Researcher: The target is a phage tail protein from Pseudomonas.

Target sequence: MANQARGQRDYLLSVAAIRIAPLQDAADLDEATTAEVALLKKWKQYRVAVNRVPDQPDYPLSITWPVEPS

Starting nanobody: QVQLQESGGGLVQAGGSLRLSCAASGQTSGLINMGWFRQAPGKEREFVALITRSGGFTYYADSVQGRFTISRDNAETTVYLQMNSLKPEDTAVYYCAAFVRTDERTGEVRPYWGQGTQVTVSS

Here is the predicted structure of the unmutated complex.
Amino acid sequence: MANQARGQRDYLLSVAAIRIAPLQDAADLDEATTAEVALLKKWKQYRVAVNRVPDQPDYPLSITWPVEPS
Amino acid sequence: QVQLQESGGGLVQAGGSLRLSCAASGQTSGLINMGWFRQAPGKEREFVALITRSGGFTYYADSVQGRFTISRDNAETTVYLQMNSLKPEDTAVYYCAAFVRTDERTGEVRPYWGQGTQVTVSS
Repeated sequence: MANQARGQRDYLLSVAAIRIAPLQDAADLDEATTAEVALLKKWKQYRVAVNRVPDQPDYPLSITWPVEPS
Repeated sequence: QVQLQESGGGLVQAGGSLRLSCAASGQTSGLINMGWFRQAPGKEREFVALITRSGGFTYYADSVQGRFTISRDNAETTVYLQMNSLKPEDTAVYYCAAFVRTDERTGEVRPYWGQGTQVTVSS
């Protein structure tokens, strides 16, 4: 249970990293569109929530996985 | 800094097999996952497969599930992608990826990429 939950968390952090990198580059260059800025914020909120999954009250027995931004 | 060395690409007929390898070296503390992505001409780079360092859990894109197998060596610094039942749609440049956690508080992860190896599947 705990090992599988840690593996899933590590996987989802890597997903977020892939989605964040180009959005962050655009923002750093002052070239991000309004939509890209909003999506970047949603992906960063997702990353924080995924990172904090071990802090949930019933972890690892009951886990609420954050929902990916659409 | 993490360096990735890929090998194993090439030309193969549809239905055939290839095995890709990727060795990570350098500062591998903090490494949490290794995997493979691919990019066909005119398309975005897409996820193929990933294996976690902790627990060795594997993840696959739907398009390769059942045909591709990701694995790793005992030292957990080399990953392999066994590609069976290859289709022309699998033609792409395949990139090895290594993911390093850089901030435990925020969950920040930095991807490192190999130079890519061409896989061409002819009909």

Modeller: All structures and effects here are computed predictions, not measurements, and real binding may differ.

Researcher: Numbering sequentially along each chain, the binder's Gly107 in CDR3 grazes the target's Leu13, Arg47 and Asn51. What does G107Y do?

Modeller: The predicted effect is strongly negative. The variant has no reliable pose, so its contacts cannot be read. The loop may need glycine's flexibility or lack room for a ring.

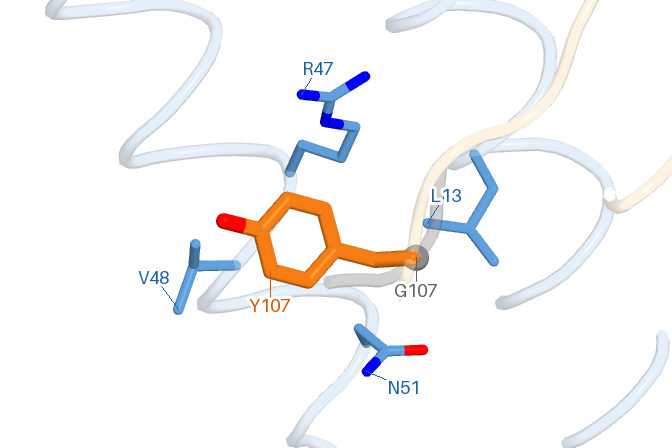
G107Y near target Leu13, Arg47, Val48 and Asn51, with the old side chain gray, the new one orange and target residues blue. The close-ups each come from a single predicted structure, whose polar contacts are dashed; the description keeps to bonds found in a majority of the models.

Researcher: Next door, Glu108 only brushes the target's Arg47. What about E108W?

Modeller: It has a large negative predicted effect. Tryptophan rests against Arg47, but that probably does not make up for removing a negative charge near the arginine.

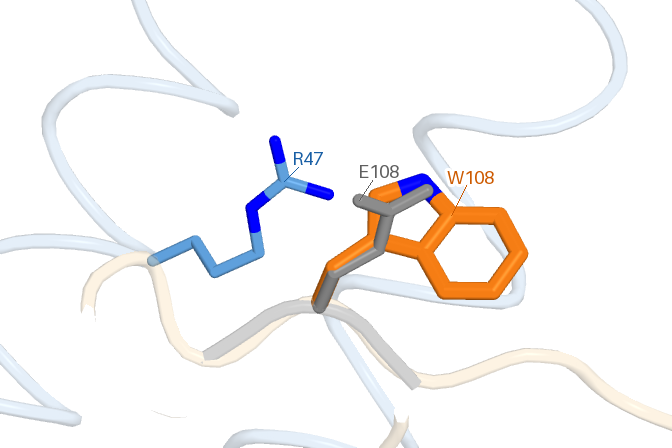
E108W beside target Arg47.

Researcher: In CDR1, Asn33 lies against the target's Asp10 and hydrogen-bonds to its backbone and to target Ser14. How does N33S fare?

Modeller: The predicted effect is positive, making this the best design so far. Serine keeps only the Ser14 bond, and the binder's Pro111 eases away from target Ile18. Fewer contacts do not explain a gain, though a smaller polar group may fit more comfortably against the helix.

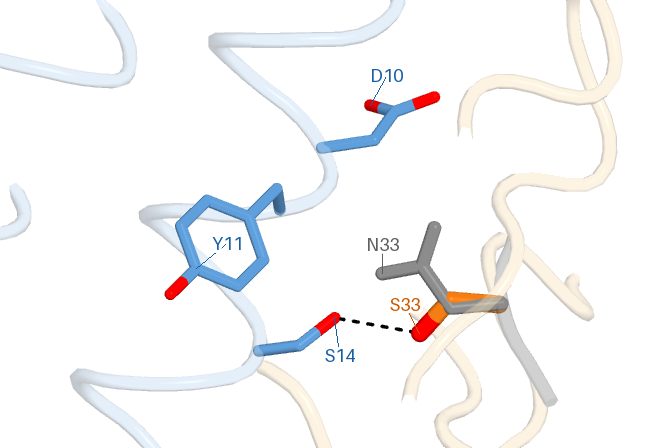
N33S with target Asp10, Tyr11 and Ser14.

Researcher: With Ser33 carried forward, what about T52A? That CDR2 threonine sits against the target's Gly7.

Modeller: The prediction is sharply negative. Alanine hardly reaches Gly7. The binder's Phe57 trades target Asn3 and Gln4 for Tyr11, its Leu50 meets target Ser14, and its Tyr59 loses a hydrogen bond to target Gln8. Threonine probably fills the hollow over the glycine and steadies CDR2.

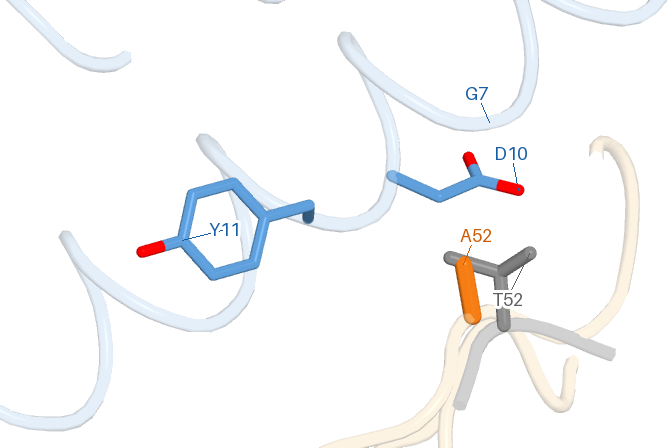
T52A with target Gly7, Asp10 and Tyr11.

Researcher: Ile32 in CDR1 leans on the target's Asp10. What happens with I32R?

Modeller: The predicted effect is strongly negative, although arginine forms a salt bridge with Asp10. The ion pair may not repay the cost of confining a long, charged side chain where a compact hydrophobic one fitted.

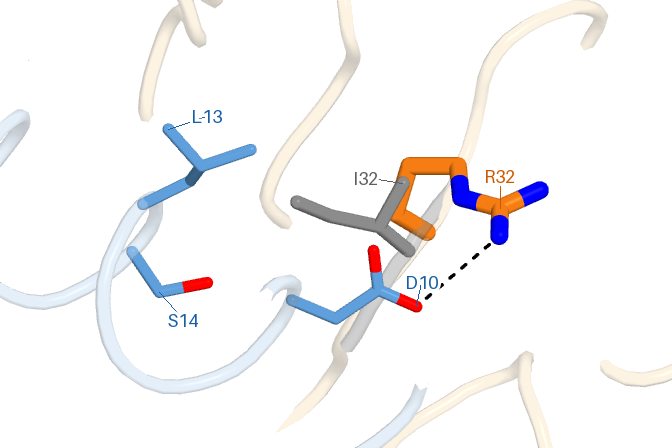
I32R with target Asp10, Leu13 and Ser14.

Researcher: In CDR3, the backbone of Glu104 hydrogen-bonds to the target's Asn51. What does E104N change?

Modeller: The predicted effect is neutral, so glutamate stays. The bond persists, presumably because it does not depend on the side chain.

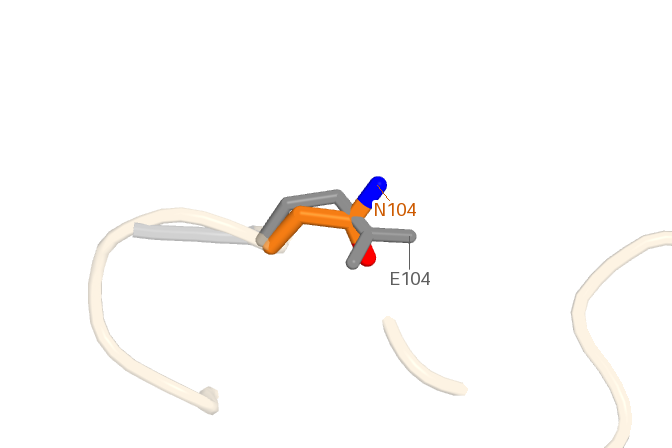
E104N, with no target residue close enough to draw.

Researcher: Leu50 in CDR2 contacts the target's Tyr11. And L50Q?

Modeller: It makes no clear predicted difference and is not kept. Glutamine holds on to Tyr11 and hydrogen-bonds to target Ser14, while the binder's Ser33 loses its own Ser14 bond. The binder's Phe47 and Pro111 gain contact with target Tyr11 and Ile18, respectively. Swapping one hydrogen bond for another may leave little net gain.

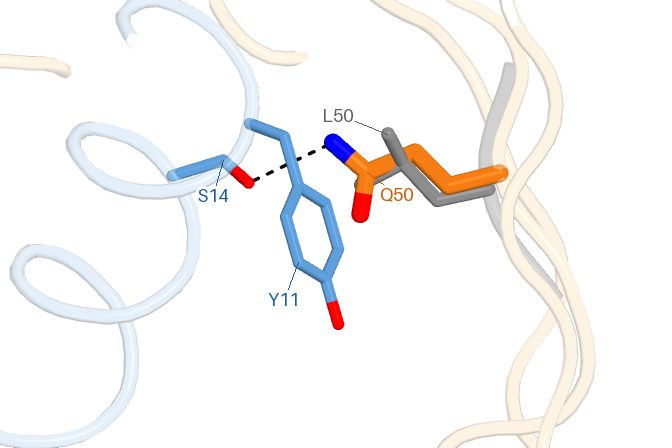
L50Q with target Tyr11 and Ser14.

Researcher: In the best design so far, which has Ser33, Glu108 rests more fully on the target's Arg47. How does E108W do here?

Modeller: The predicted effect is negative, though less severe than before. Tryptophan again lies against Arg47. Both results suggest that this site prefers a complementary charge to aromatic bulk.

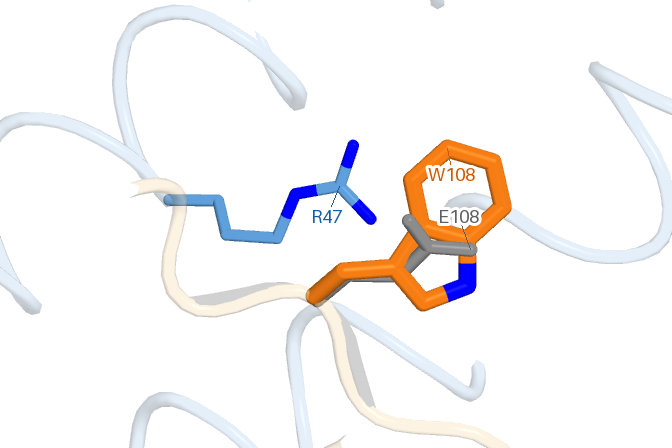
E108W next to target Arg47.

Researcher: Phe57 in CDR2 covers the target's Asn3, Gln4 and Gly7. What comes of F57V?

Modeller: The prediction is essentially unchanged, so phenylalanine remains. Valine reaches only Gly7, while the binder's Thr52 picks up target Tyr11. The ring's contacts with the two polar residues may be worth little, or the new contact may offset their loss.

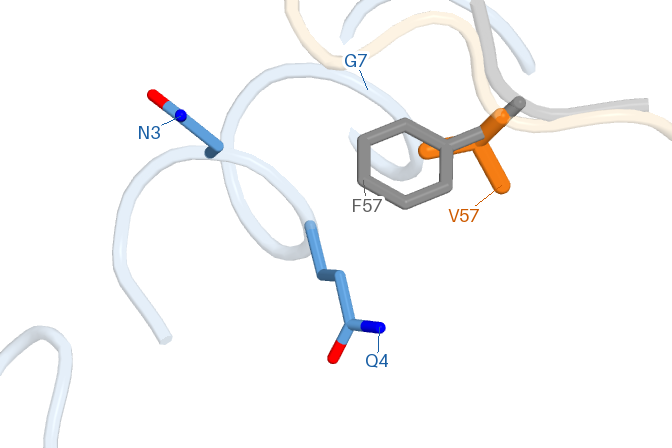
F57V with target Asn3, Gln4 and Gly7.

Researcher: Back at Glu104, with its backbone bond to the target's Asn51, what about E104S?

Modeller: Its predicted effect is neutral, and it is not adopted. Serine makes the same bond. Three different residues now perform alike here, suggesting that the main chain does the work.

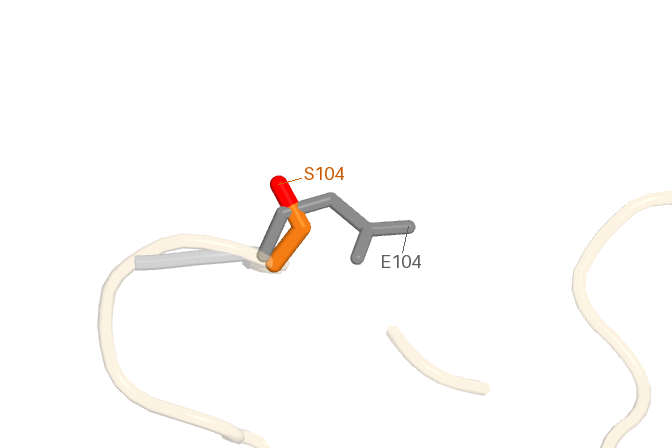
E104S, with no target residue near enough to show.

Researcher: Pro111 in CDR3 only skims the target's Ala17 and Ile18. What does P111I do?

Modeller: This substitution has a positive predicted effect and joins Ser33 in the best design so far. Isoleucine settles against both residues, probably covering this hydrophobic patch better than proline. Elsewhere, the binder's Ile32 gains target Leu13 and its Thr52 gains target Asp10 and Tyr11, while its Leu50 draws back from Tyr11.

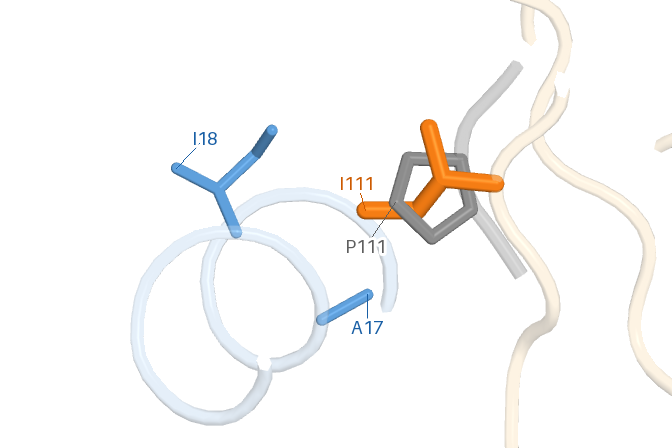
P111I with target Ala17 and Ile18.

Researcher: Phe99, also in CDR3, spans the target's Ser14 and Ile18. How does F99V turn out?

Modeller: Strongly negative, by the prediction. Valine keeps Ser14 but misses Ile18. The binder's Leu50 gains Ser14, yet its Thr52 leaves target Gly7, and hydrogen bonds from its Ser54 to target Asp10 and its Arg101 to target Asn51 disappear. The ring's reach likely helps seat the whole binder.

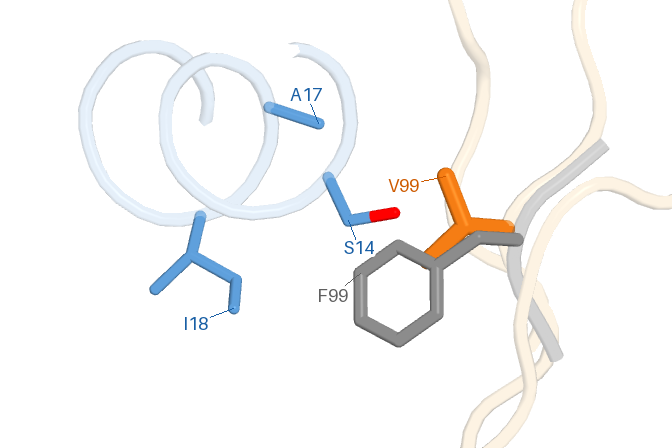
F99V with target Ser14, Ala17 and Ile18.

Researcher: The binder's Ser33 hydrogen-bonds to the target's Ser14. What about S33D?

Modeller: A large negative effect is predicted. Aspartate keeps that bond and presses against Ser14 and target Asp10, while the binder's Trp113 loses target Ile18. Repulsion between the two aspartates is the likely cause, perhaps worsened by crowding.

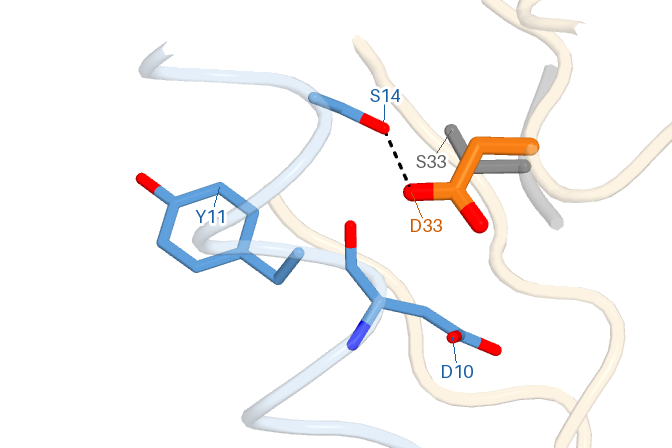
S33D with target Asp10, Tyr11 and Ser14.

Researcher: The binder's Leu50 now has only glancing contact with the target's Tyr11 and Ser14. What does L50I bring?

Modeller: No appreciable predicted change, so leucine stays. Isoleucine sits against Tyr11, and a backbone hydrogen bond appears between the binder's Ser54 and target Asp10. The added contacts bring no clear benefit, and the position seems to tolerate several medium-sized residues.

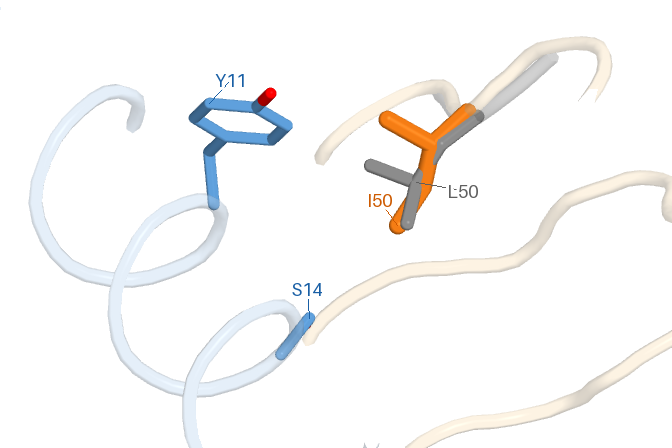
L50I with target Tyr11 and Ser14.

Researcher: Tyr59 in CDR2 hydrogen-bonds to the target's Gln8 and lies against its Tyr11. And Y59W?

Modeller: The predicted effect is negative. Tryptophan retains Tyr11 but loses the Gln8 bond, and the binder's Trp113 parts from target Ile18. Tyrosine probably suits this spot because it offers both a ring and a well-placed hydroxyl.

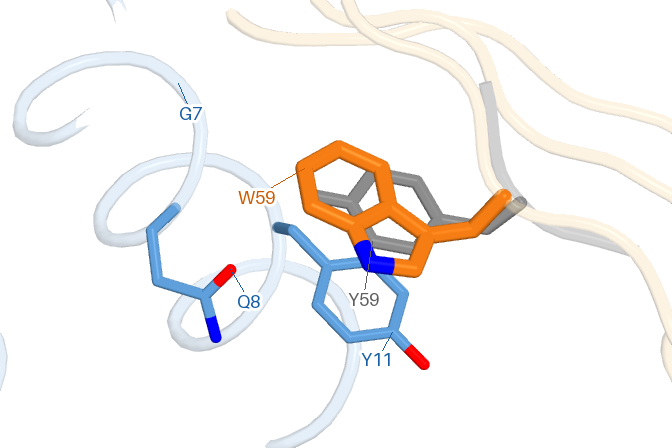
Y59W with target Gly7, Gln8 and Tyr11.

Researcher: The binder's Phe57 currently touches the target's Gln4 and Gly7. How does F57N fare?

Modeller: The prediction is positive, and the substitution is kept. Asparagine preserves both contacts and adds a hydrogen bond to the Gln4 backbone, which neither a phenylalanine nor a valine side chain can make. That plausibly explains the gain, though other contacts shift too. The binder's Leu50 regains target Tyr11 and its Tyr59 closes in on target Gln8. Its Thr52 contact and Ser54 bond with target Asp10 are lost, as is its Arg101 bond to target Asn51.

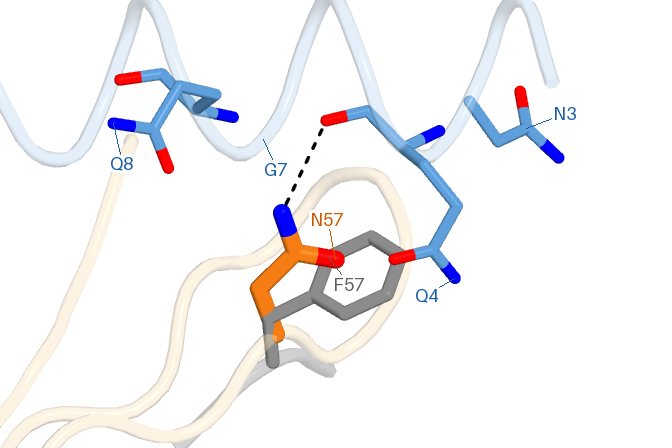
F57N with target Asn3, Gln4, Gly7 and Gln8.

Researcher: Which design is best overall?

Modeller: The one carrying N33S+F57N+P111I. Relative to the start, the predicted effect is strongly positive, and the interface is modelled with confidence.

Final sequence: QVQLQESGGGLVQAGGSLRLSCAASGQTSGLISMGWFRQAPGKEREFVALITRSGGNTYYADSVQGRFTISRDNAETTVYLQMNSLKPEDTAVYYCAAFVRTDERTGEVRIYWGQGTQVTVSS

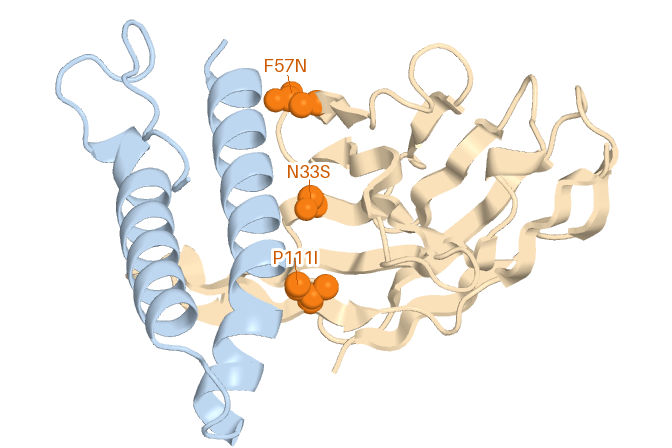
The final complex, with the target pale blue, the binder pale orange and the side chains of N33S+F57N+P111I as orange spheres.

Researcher: What does this target want from a binder?

Modeller: The predictions favor hydrophobic cover over the target's Leu13, Ala17 and Ile18, supplied by the binder's Phe99, Val109 and Ile111 in CDR3 and Phe37 and Trp113 in the framework. Position 99 does better with a large ring than with valine, and 111 with a branched aliphatic side chain than with proline.

Along the more polar part of the helix, they favor well-placed, uncharged hydrogen-bonding groups: the binder's Ser33 to target Ser14, Asn57 to the target's Gln4 backbone, and Tyr59 to target Gln8. They also favor keeping the binder's Ile32 against target Asp10, Thr52 over target Gly7, acidic Glu108 by target Arg47, and glycine at 107. Binder positions 50 and 104 tolerate the alternatives tried.

The predictions argue against arginine at 32 or aspartate at 33 beside the target's Asp10, against shrinking 52 or 99, and against bulkier aromatics at 59, 107 or 108.